Q: The target is a bacterial pyridoxamine 5'-phosphate oxidase family protein: MAQTNDHEMVSIYPFSDEEVDQLMDHSNECVLMWATRDGWPVGVTHAFVWRDGKVWLTFGSHRHRAEAIRRDPRVSVVVSSAGYPRRSSKGMPSGSITMKGRGEFFDDDHTKHWFYRASAVRDFPTRDP

The starting design is an antibody Fv: VH: EVKLHQSGAELVNPGASVKISCKAPGYIFFFGFTEWVKQRPGHGLEWIGEILLVLGFTNYNEKFKDKATFTADTSSNTAYMQLSSLTSDDSAVYYCAKASFLYWGQGTTVTVSS VL: DIELTQSPSSMYASLGERVTITCKASQDIGKYLNWFQQKPGKSPKTLIYHSRLLMDGVPSRFSGSGSGQDYSLIISSLEFEDMGIYYCLQYYGLPLTFGGGTKLELK

Predicted starting complex, target first:
């Protein structure tokens, strides 16, 4: 098998399904990555919600990343234990996962309702009032 | 520490209306759902409904859709619930809660006189 | 509507005892479940959110677990101040619904 320099960086210890859920429940942010028109990989740190085996994010529909993902929906998402909040994470898995996927956009009220409700429990416990 | 402040106890006549307030820090007020909950002895906790200002969402429990009305005043970071056509069944403690019930108000006791 | 069935509805327990309270949902709720404690004359206080995440300031003897339809609140070593009524709430789907409560009393 040929080696390439484009190998993904992954945890050297495989996560079980439970460890993936623990990492995704406790981490406050991910890195979302997409390709520019010229094919450059770019990314940002971003808050997310983990639901139904998917990473969910919200951003403005006219943002450059939204335009790029509509054009080429291939994305990668990294979630790592570095995103755990300042609270103790004793017993939680350490390391990271990389997910490859396709972006799909939703703007219906049903999706927005549960998204904003779910995101509150991730955002507000870690915010200074 | 997030603190939610509700208006004080109300003693009202049957058939009247009452308006309960819930004040929150501005970021939670605008970006978080305001939830309203009823508690009577022997009836546990009942969800009345919710309002989310940033998207203009309002959801009522079907049981309370003709009883409760939600409004808000953005200049004072205050959400309101109006209860109309009061009967003895409306005598209860009413709570507001924010951020998917992470934070609760202190409660407002409404007593409908007979 | 998504029903939440708490068990037991009431119980007596001794200081230092491990206490388990369960909440069963009528469908998969994806860990969108909170646990509250309510003492007489007080508002509910959130202990656990999203099935197992502990609120700041809540003692480490409290923990939560579960996924799908089956959820538990655990007190590893009961203390006197833990007396009260415990409620679960699901916020997966509308209408939002509470469990019937579990009254915890000192034996």
């Amino acid at each position: 098998m040929a080696q390439t320099n484009d190998h993904e960086m992954v945890s050297i210890y495989p996560f079980s399904d439970e460890e993936v859920d623990q990492l995704m429940d406790h981490s406050n942010e991910c890195v979302l990555m997409w390709a520019t028109r010229d094919g450059w990989p770019v990314g940002v740190t971003h808050a997310f919600v983990w639901r139904d085996g998917k990473v969910w994010l919200t951003f403005g529909s006219h943002r450059h990343r939204a335009e790029a993902i509509r054009r080429d929906p291939r994305v990668s998402v990294v979630v790592s234990s570095a995103g755990y909040p300042r609270r103790s994470s004793k017993g939680m898995p350490s390391g990271s996962i990389t997910m490859k996927g396709r972006g799909e956009f939703f703007d219906d009220d049903h999706t927005k309702h549960w998204f904003y409700r779910a995101s509150a429990v991730r955002d507000f416990p870690t915010r200074d009032p | 520490e997030v603190k939610l402040h509700q208006s004080g106890a109300e003693l009202v006549n049957p058939g009247a209306s009452v308006k309960i307030s819930c004040k929150a820090p501005g970021y939670i007020f605008f970006f978080g759902f305001t939830e309203w909950v009823k508690q009577r002895p022997g009836h546990g906790l009942e969800w009345i409904g919710e309002i989310l200002l940033v998207l203009g969402f309002t959801n009522y429990n079907e049981k309370f859709k003709d009883k409760a009305t939600f409004t808000a005043d953005t200049s004072s970071n205050t959400a309101y619930m109006q209860l109309s056509s009061l009967t003895s069944d409306d005598s209860a403690v009413y709570y507001c809660a924010k951020a998917s019930f992470l934070y609760w108000g202190q409660g407002t006791t409404v007593t409908v006189s007979s | 509507d998504i029903e939440l069935t708490q068990s037991p509805s009431s119980m007596y327990a001794s200081l230092g005892e491990r206490v388990t309270i369960t909440c069963k949902a009528s469908q998969d709720i994806g860990k969108y479940l909170n646990w509250f404690q309510q003492k007489p004359g007080k508002s509910p206080k959130t202990l656990i959110y999203h099935s197992r995440l502990l609120m700041d300031g809540v003692p480490s003897r409290f923990s939560g677990s579960g996924s799908g339809q089956d959820y538990s609140l655990i007190i590893s070593s009961l203390e006197f101040e833990d007396m009260g009524i415990y409620y679960c709430l699901q916020y997966y789907g509308l209408p939002l619904t509470f469990g019937g409560g579990t009254k915890l009393e000192l034996k």

How does it sit?

A: Structures and binding outcomes here are all model predictions, not measurements. H: and L: mark the binder's heavy and light chains, each numbered sequentially; unprefixed residues are the target's.

Both chains meet the helix carrying Tyr116, Arg117 and Val121, where H:Glu50 forms a salt bridge with Arg117. The heavy chain also covers Phe124, while L:Lys31 and L:Arg52 pair with acidic residues around Asp25.

Q: The first candidate combines H:G32S and L:Y91W. The glycine grazes Phe124, and the tyrosine rests on Arg117 and Val121. What happens?

A: The modelled interaction gets stronger, making this the baseline for further changes. H:Ser32 packs against Phe124, and L:Trp91 adds Ala118 to the tyrosine's contacts. Both larger side chains may fill space better.

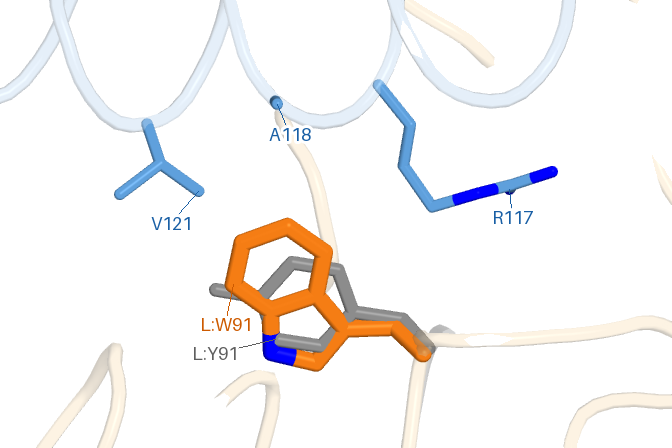
L:Y91W beside Arg117, Ala118 and Val121, with the old side chain gray, the new one orange and target residues blue. Throughout, dashed lines are the polar contacts of just the one model drawn; the discussion ignores those that don't recur across predictions.

Q: What about H:F31R, H:F57S and H:Y103R? H:Phe31 has no lasting contact, H:Phe57 lies against Asp109, Lys112 and His113, and H:Tyr103 brushes Phe124 and Pro125.

A: All three enter the baseline, as the modelled interaction strengthens. H:Ser57 hydrogen-bonds to His113, H:Arg31 grazes Tyr116, and H:Arg103 finds no steady partner. Serine may suit that polar patch, though its contribution is not isolated.

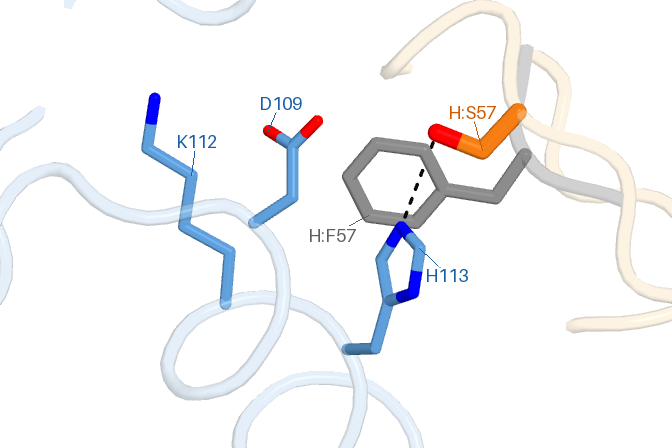
H:F57S with Asp109, Lys112 and His113.

Q: Next come H:L55S, H:S100L and L:Y92R. H:Leu55 covers Lys112 and Tyr116, H:Ser100 hydrogen-bonds to Arg117's backbone, and L:Tyr92 leans on Arg51.

A: The modelled interaction gets weaker, so the baseline stays. The pose shifts, H:Ser55 loses contact, and H:Leu100 trades the hydrogen bond for packing on Arg117 and Val121. L:Arg92 bonds to Arg51's backbone and pairs with Asp52, but Arg51's nearby positive charge may offset those gains.

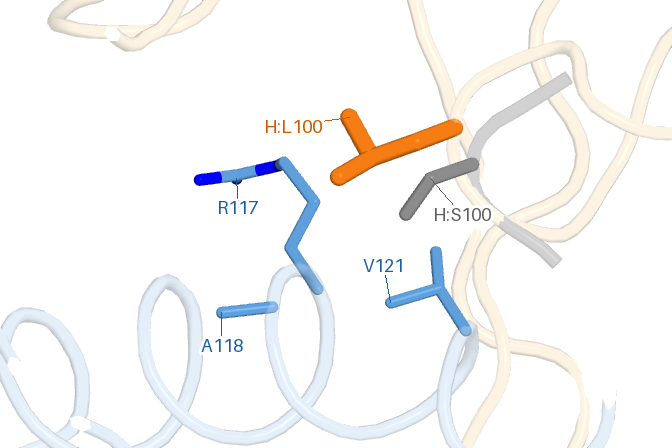
H:S100L with Arg117, Ala118 and Val121.

Q: And H:S57L with H:R103Y? The serine bonds to His113, while the arginine has no regular partner.

A: A weaker modelled interaction rules this pair out. H:Leu57 lies against Lys112 and His113 but cannot supply the serine's hydrogen bond, a plausible cost. H:Tyr103 only skims Phe124 and Pro125.

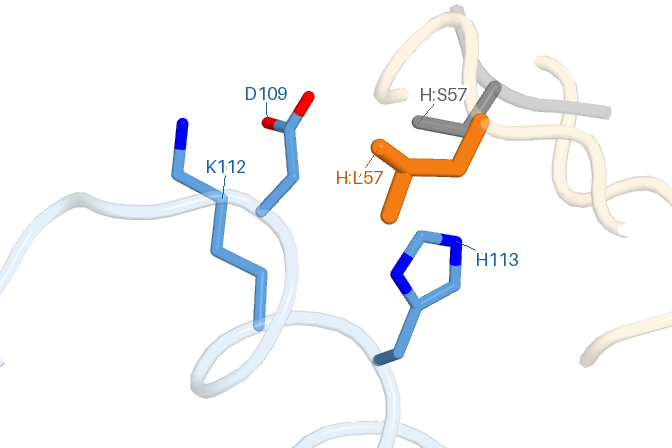
H:S57L with Asp109, Lys112 and His113.

Q: H:Phe33 sits against His113 and Arg117, and H:Leu52 against Tyr116. How do H:F33L and H:L52D fare?

A: They weaken the modelled interaction and are dropped. H:Leu33 keeps both contacts, but H:Asp52 hardly reaches His113 or Tyr116, and H:Val54 and H:Leu55 also leave Tyr116. A charge probably disrupts the hydrophobic cluster around that ring.

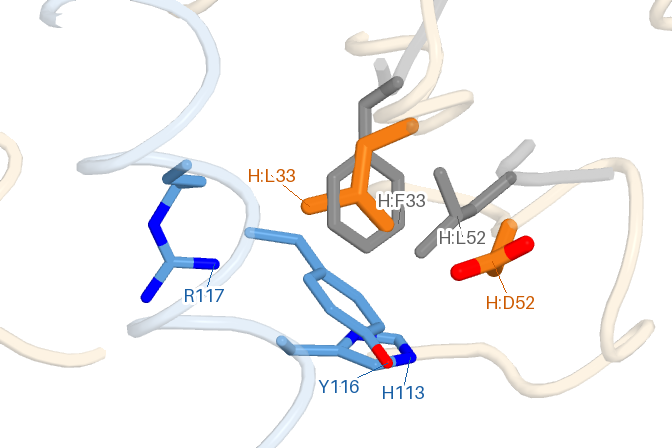
H:F33L and H:L52D with His113, Tyr116 and Arg117.

Q: What of L:R52H and L:Y92S? The arginine touches Gln22 and forms a salt bridge with Asp25; the tyrosine rests on Arg51.

A: The modelled interaction is weaker, and neither is kept. L:His52 just brushes Asp25, and L:Ser92 has no stable contact. Losing the charge pair, the aromatic packing or both could explain it.

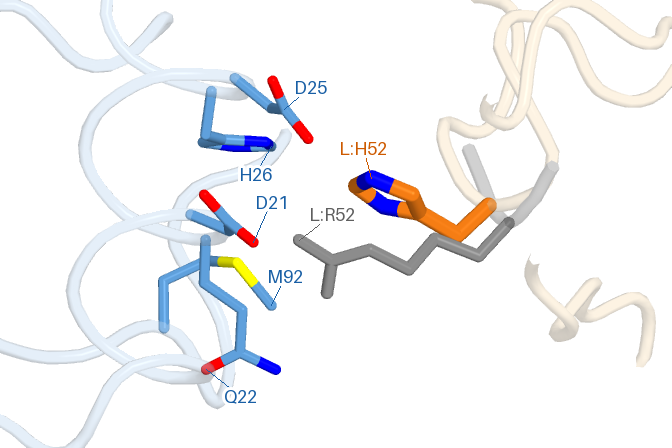
L:R52H with Asp21, Gln22, Asp25, His26 and Met92.

Q: Consider H:I28L, H:F30H and H:R103Y. Of the old residues, only H:Ile28 has a steady contact, with Phe124.

A: The modelled interaction is essentially unchanged, as is the baseline. H:Leu28 still meets Phe124, H:His30 makes no lasting contact, and H:Tyr103 grazes Phe124 and Pro125. Leucine seems to do isoleucine's job.

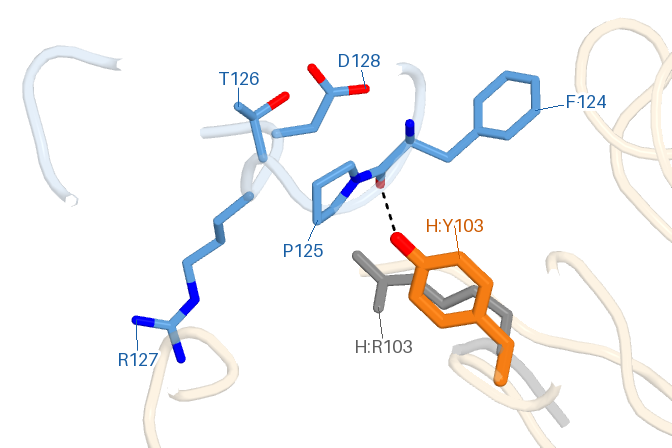
H:R103Y with the target stretch from Phe124 to Asp128.

Q: Now H:G56D, H:A99L and H:L102T. The glycine has no partner, the alanine touches Phe124, and the leucine touches Val121.

A: This set weakens the modelled interaction and is left behind. H:Leu99 reaches Ala120 as well as Phe124, but H:Thr102 nearly loses Val121, and H:Asp56 stays unengaged. Threonine may cover that nonpolar surface poorly, or the larger leucine may crowd it.

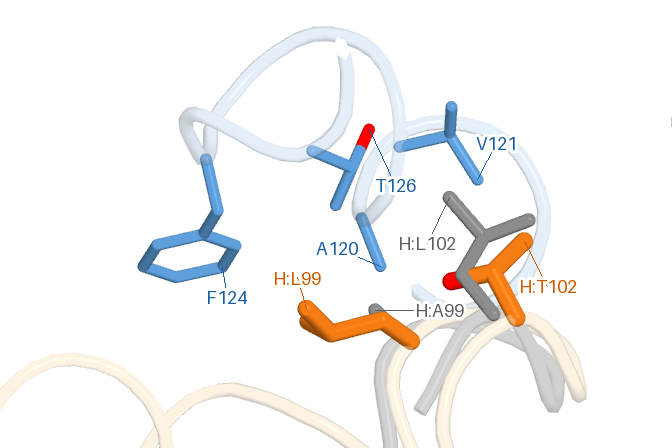
H:A99L and H:L102T with Ala120, Val121, Phe124 and Thr126.

Q: How about L:Y49H and L:D56E? The framework tyrosine lies on Val121, and the aspartate brushes Arg87.

A: The baseline holds, because the modelled interaction gets weaker. L:His49 still meets Val121, but L:Trp91 no longer does, and L:Glu56 only skims Pro125 and Thr126. Poorer coverage of Val121 is a possible cause.

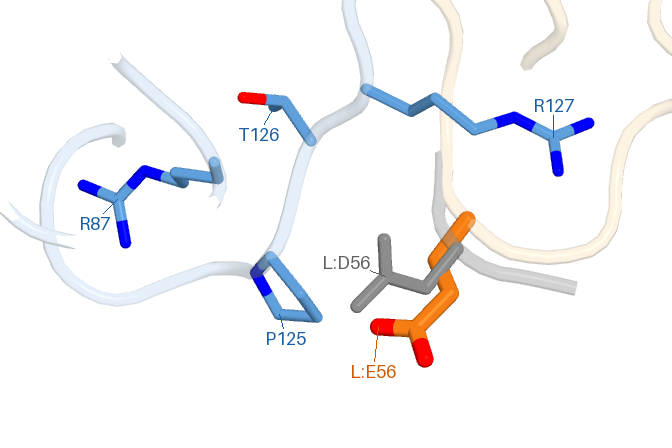
L:D56E with Arg87, Pro125, Thr126 and Arg127.

Q: H:L53H and H:G56I replace residues with no steady target contact. What follows?

A: The modelled interaction stays about level, and neither is adopted. The new side chains do not engage the target either, which probably explains the tolerance.

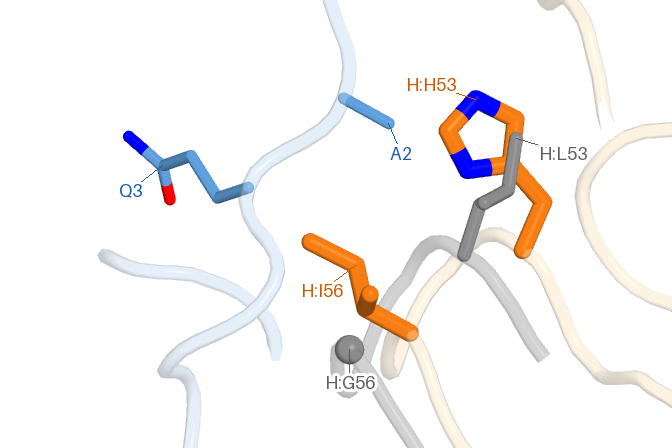
H:G56I and H:L53H with Ala2 and Gln3.

Q: What about L:L53N and L:L94T? L:Leu53 packs against His26, while L:Leu94 grazes Arg117.

A: The modelled interaction grows stronger, giving a new baseline. L:Asn53 and L:Thr94 only brush those same partners. Elsewhere, L:Tyr32 bonds to Trp50's backbone, L:Tyr92 bonds to Asp52, and L:Leu96 meets Arg117. Each of these also appears in weaker candidates, so the contacts leave the gain unexplained.

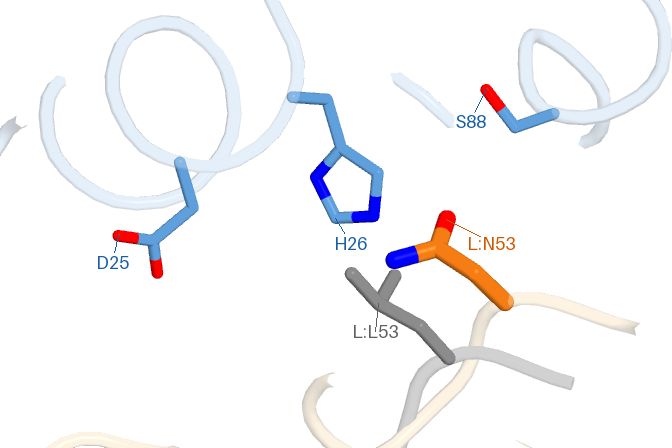
L:L53N with Asp25, His26 and Ser88.

Q: Take H:F33Y with L:L96R. Both old residues press on Arg117, and the phenylalanine also on His113.

A: The modelled interaction gets much weaker, and the pair is discarded. No reliable binding arrangement emerges, so new contacts are unknown. Another positive charge beside Arg117 could repel it, and the added hydroxyl could cause crowding.

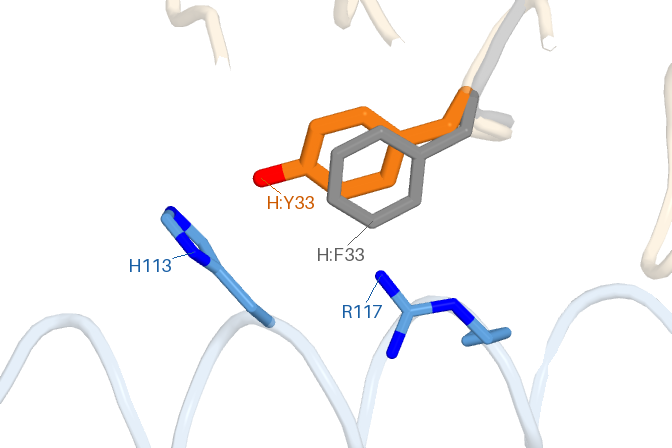
H:F33Y overlaid on the baseline pose, with His113 and Arg117.

Q: And H:R103Y with L:W91N? In this baseline the arginine lies against Phe124, and the tryptophan spans Arg117, Ala118 and Val121.

A: With a weaker modelled interaction, neither carries forward. H:Tyr103 skims Pro125, L:Asn91 scarcely reaches Arg117, and H:Ser100 loses its hydrogen bond. Since H:R103Y also occurs in a neutral candidate, removing the broad tryptophan ring is the likelier cause.

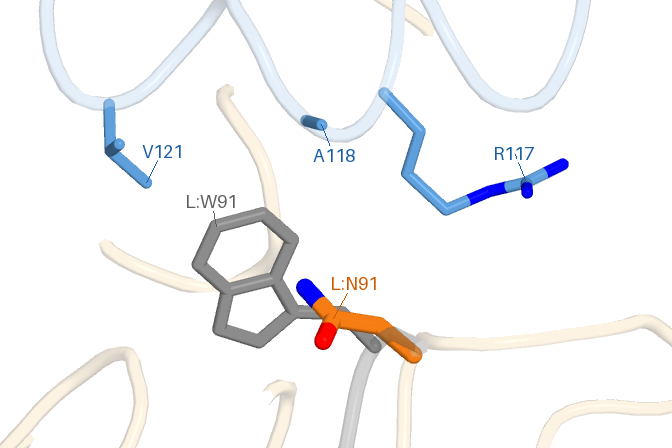
L:W91N with Arg117, Ala118 and Val121.

Q: L:Lys31 forms a salt bridge with Asp25, and L:Leu96 rests on Arg117. What do L:K31Q and L:L96Y do?

A: They leave the modelled interaction far weaker and are rejected. The complex is too uncertain for contacts to be read. Both candidates that enlarge L:Leu96 fare this way, suggesting limited room, although losing the lysine's charge may also matter.

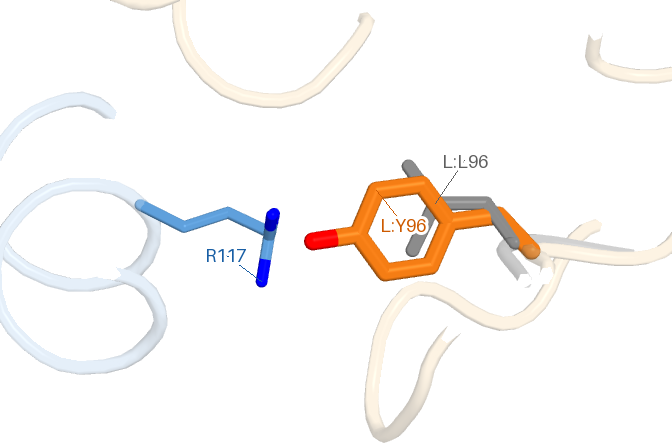
L:L96Y overlaid on the baseline pose, with Arg117.

Q: Next are H:F33D and H:V54T. The phenylalanine contacts His113 and Arg117, and the valine contacts Tyr116.

A: The modelled interaction barely moves, so the baseline remains. H:Asp33 hydrogen-bonds to His113, while H:Thr54 lets go of Tyr116. The new bond may compensate for lost packing, and a ring at H:33 appears dispensable.

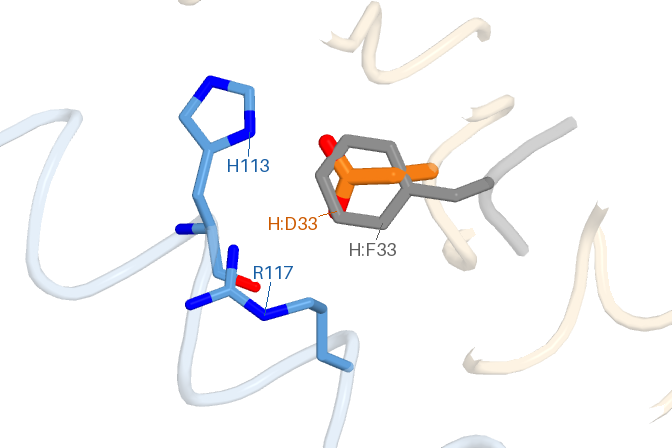
H:F33D with His113 and Arg117.

Q: What about L:Y32Q and L:G93D? The tyrosine bonds to Trp50's backbone and packs against Arg51 and Ala118; the glycine has no partner.

A: The modelled interaction gets stronger, and both join the baseline. L:Gln32 hydrogen-bonds to Arg51, and L:Asp93 to His110. These polar pairings plausibly outweigh the tyrosine's lost contacts, though their shares cannot be separated.

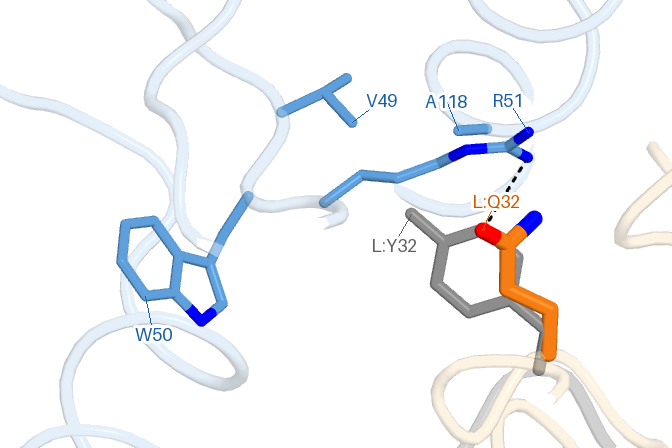
L:Y32Q with Val49, Trp50, Arg51 and Ala118.

Q: Which design comes out best overall?

A: That last candidate: VH: EVKLHQSGAELVNPGASVKISCKAPGYIFFRSFTEWVKQRPGHGLEWIGEILLVLGSTNYNEKFKDKATFTADTSSNTAYMQLSSLTSDDSAVYYCAKASFLRWGQGTTVTVSS VL: DIELTQSPSSMYASLGERVTITCKASQDIGKQLNWFQQKPGKSPKTLIYHSRNLMDGVPSRFSGSGSGQDYSLIISSLEFEDMGIYYCLQWYDTPLTFGGGTKLELK

It carries H:F31R, H:G32S, H:F57S, H:Y103R, L:Y32Q, L:L53N, L:Y91W, L:G93D and L:L94T. Its modelled interaction is far stronger than the starting design's, with moderate confidence in the interface.

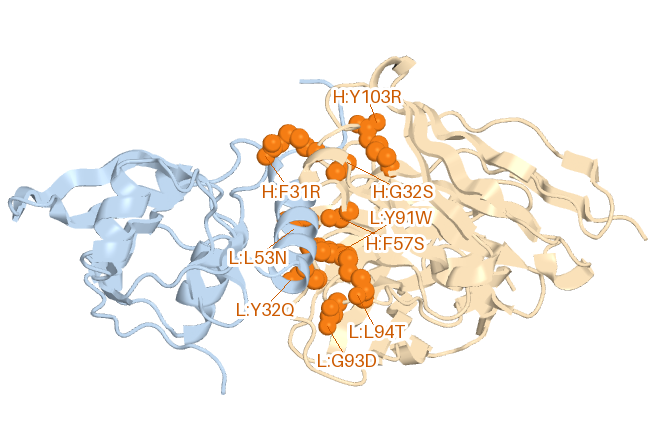
The final complex, with the target pale blue, the binder pale orange and changed side chains as orange spheres.

Q: What does this target want from a binder?

A: Every candidate combines changes, so single positions are judged by inference. Around Arg117 and Val121, the predictions favor a broad aromatic at L:91, tyrosine at L:49, leucine at L:96, and the polar anchors H:Glu50 and H:Ser100. Tyr116 suits aliphatic side chains, especially at H:52 and H:55, and Phe124 takes isoleucine or leucine at H:28.

At the polar margins, they favor hydrogen-bonding partners: H:Ser57 for His113, L:Gln32 for Arg51 and L:Asp93 for His110. They also support retaining L:Tyr92 against Arg51, and positive charge at L:31 and L:52 near the acidic Asp25 patch.

They disfavor extra bulk or positive charge at L:96, shrinking L:Trp91, and putting an acid into the hydrophobic cluster on Tyr116.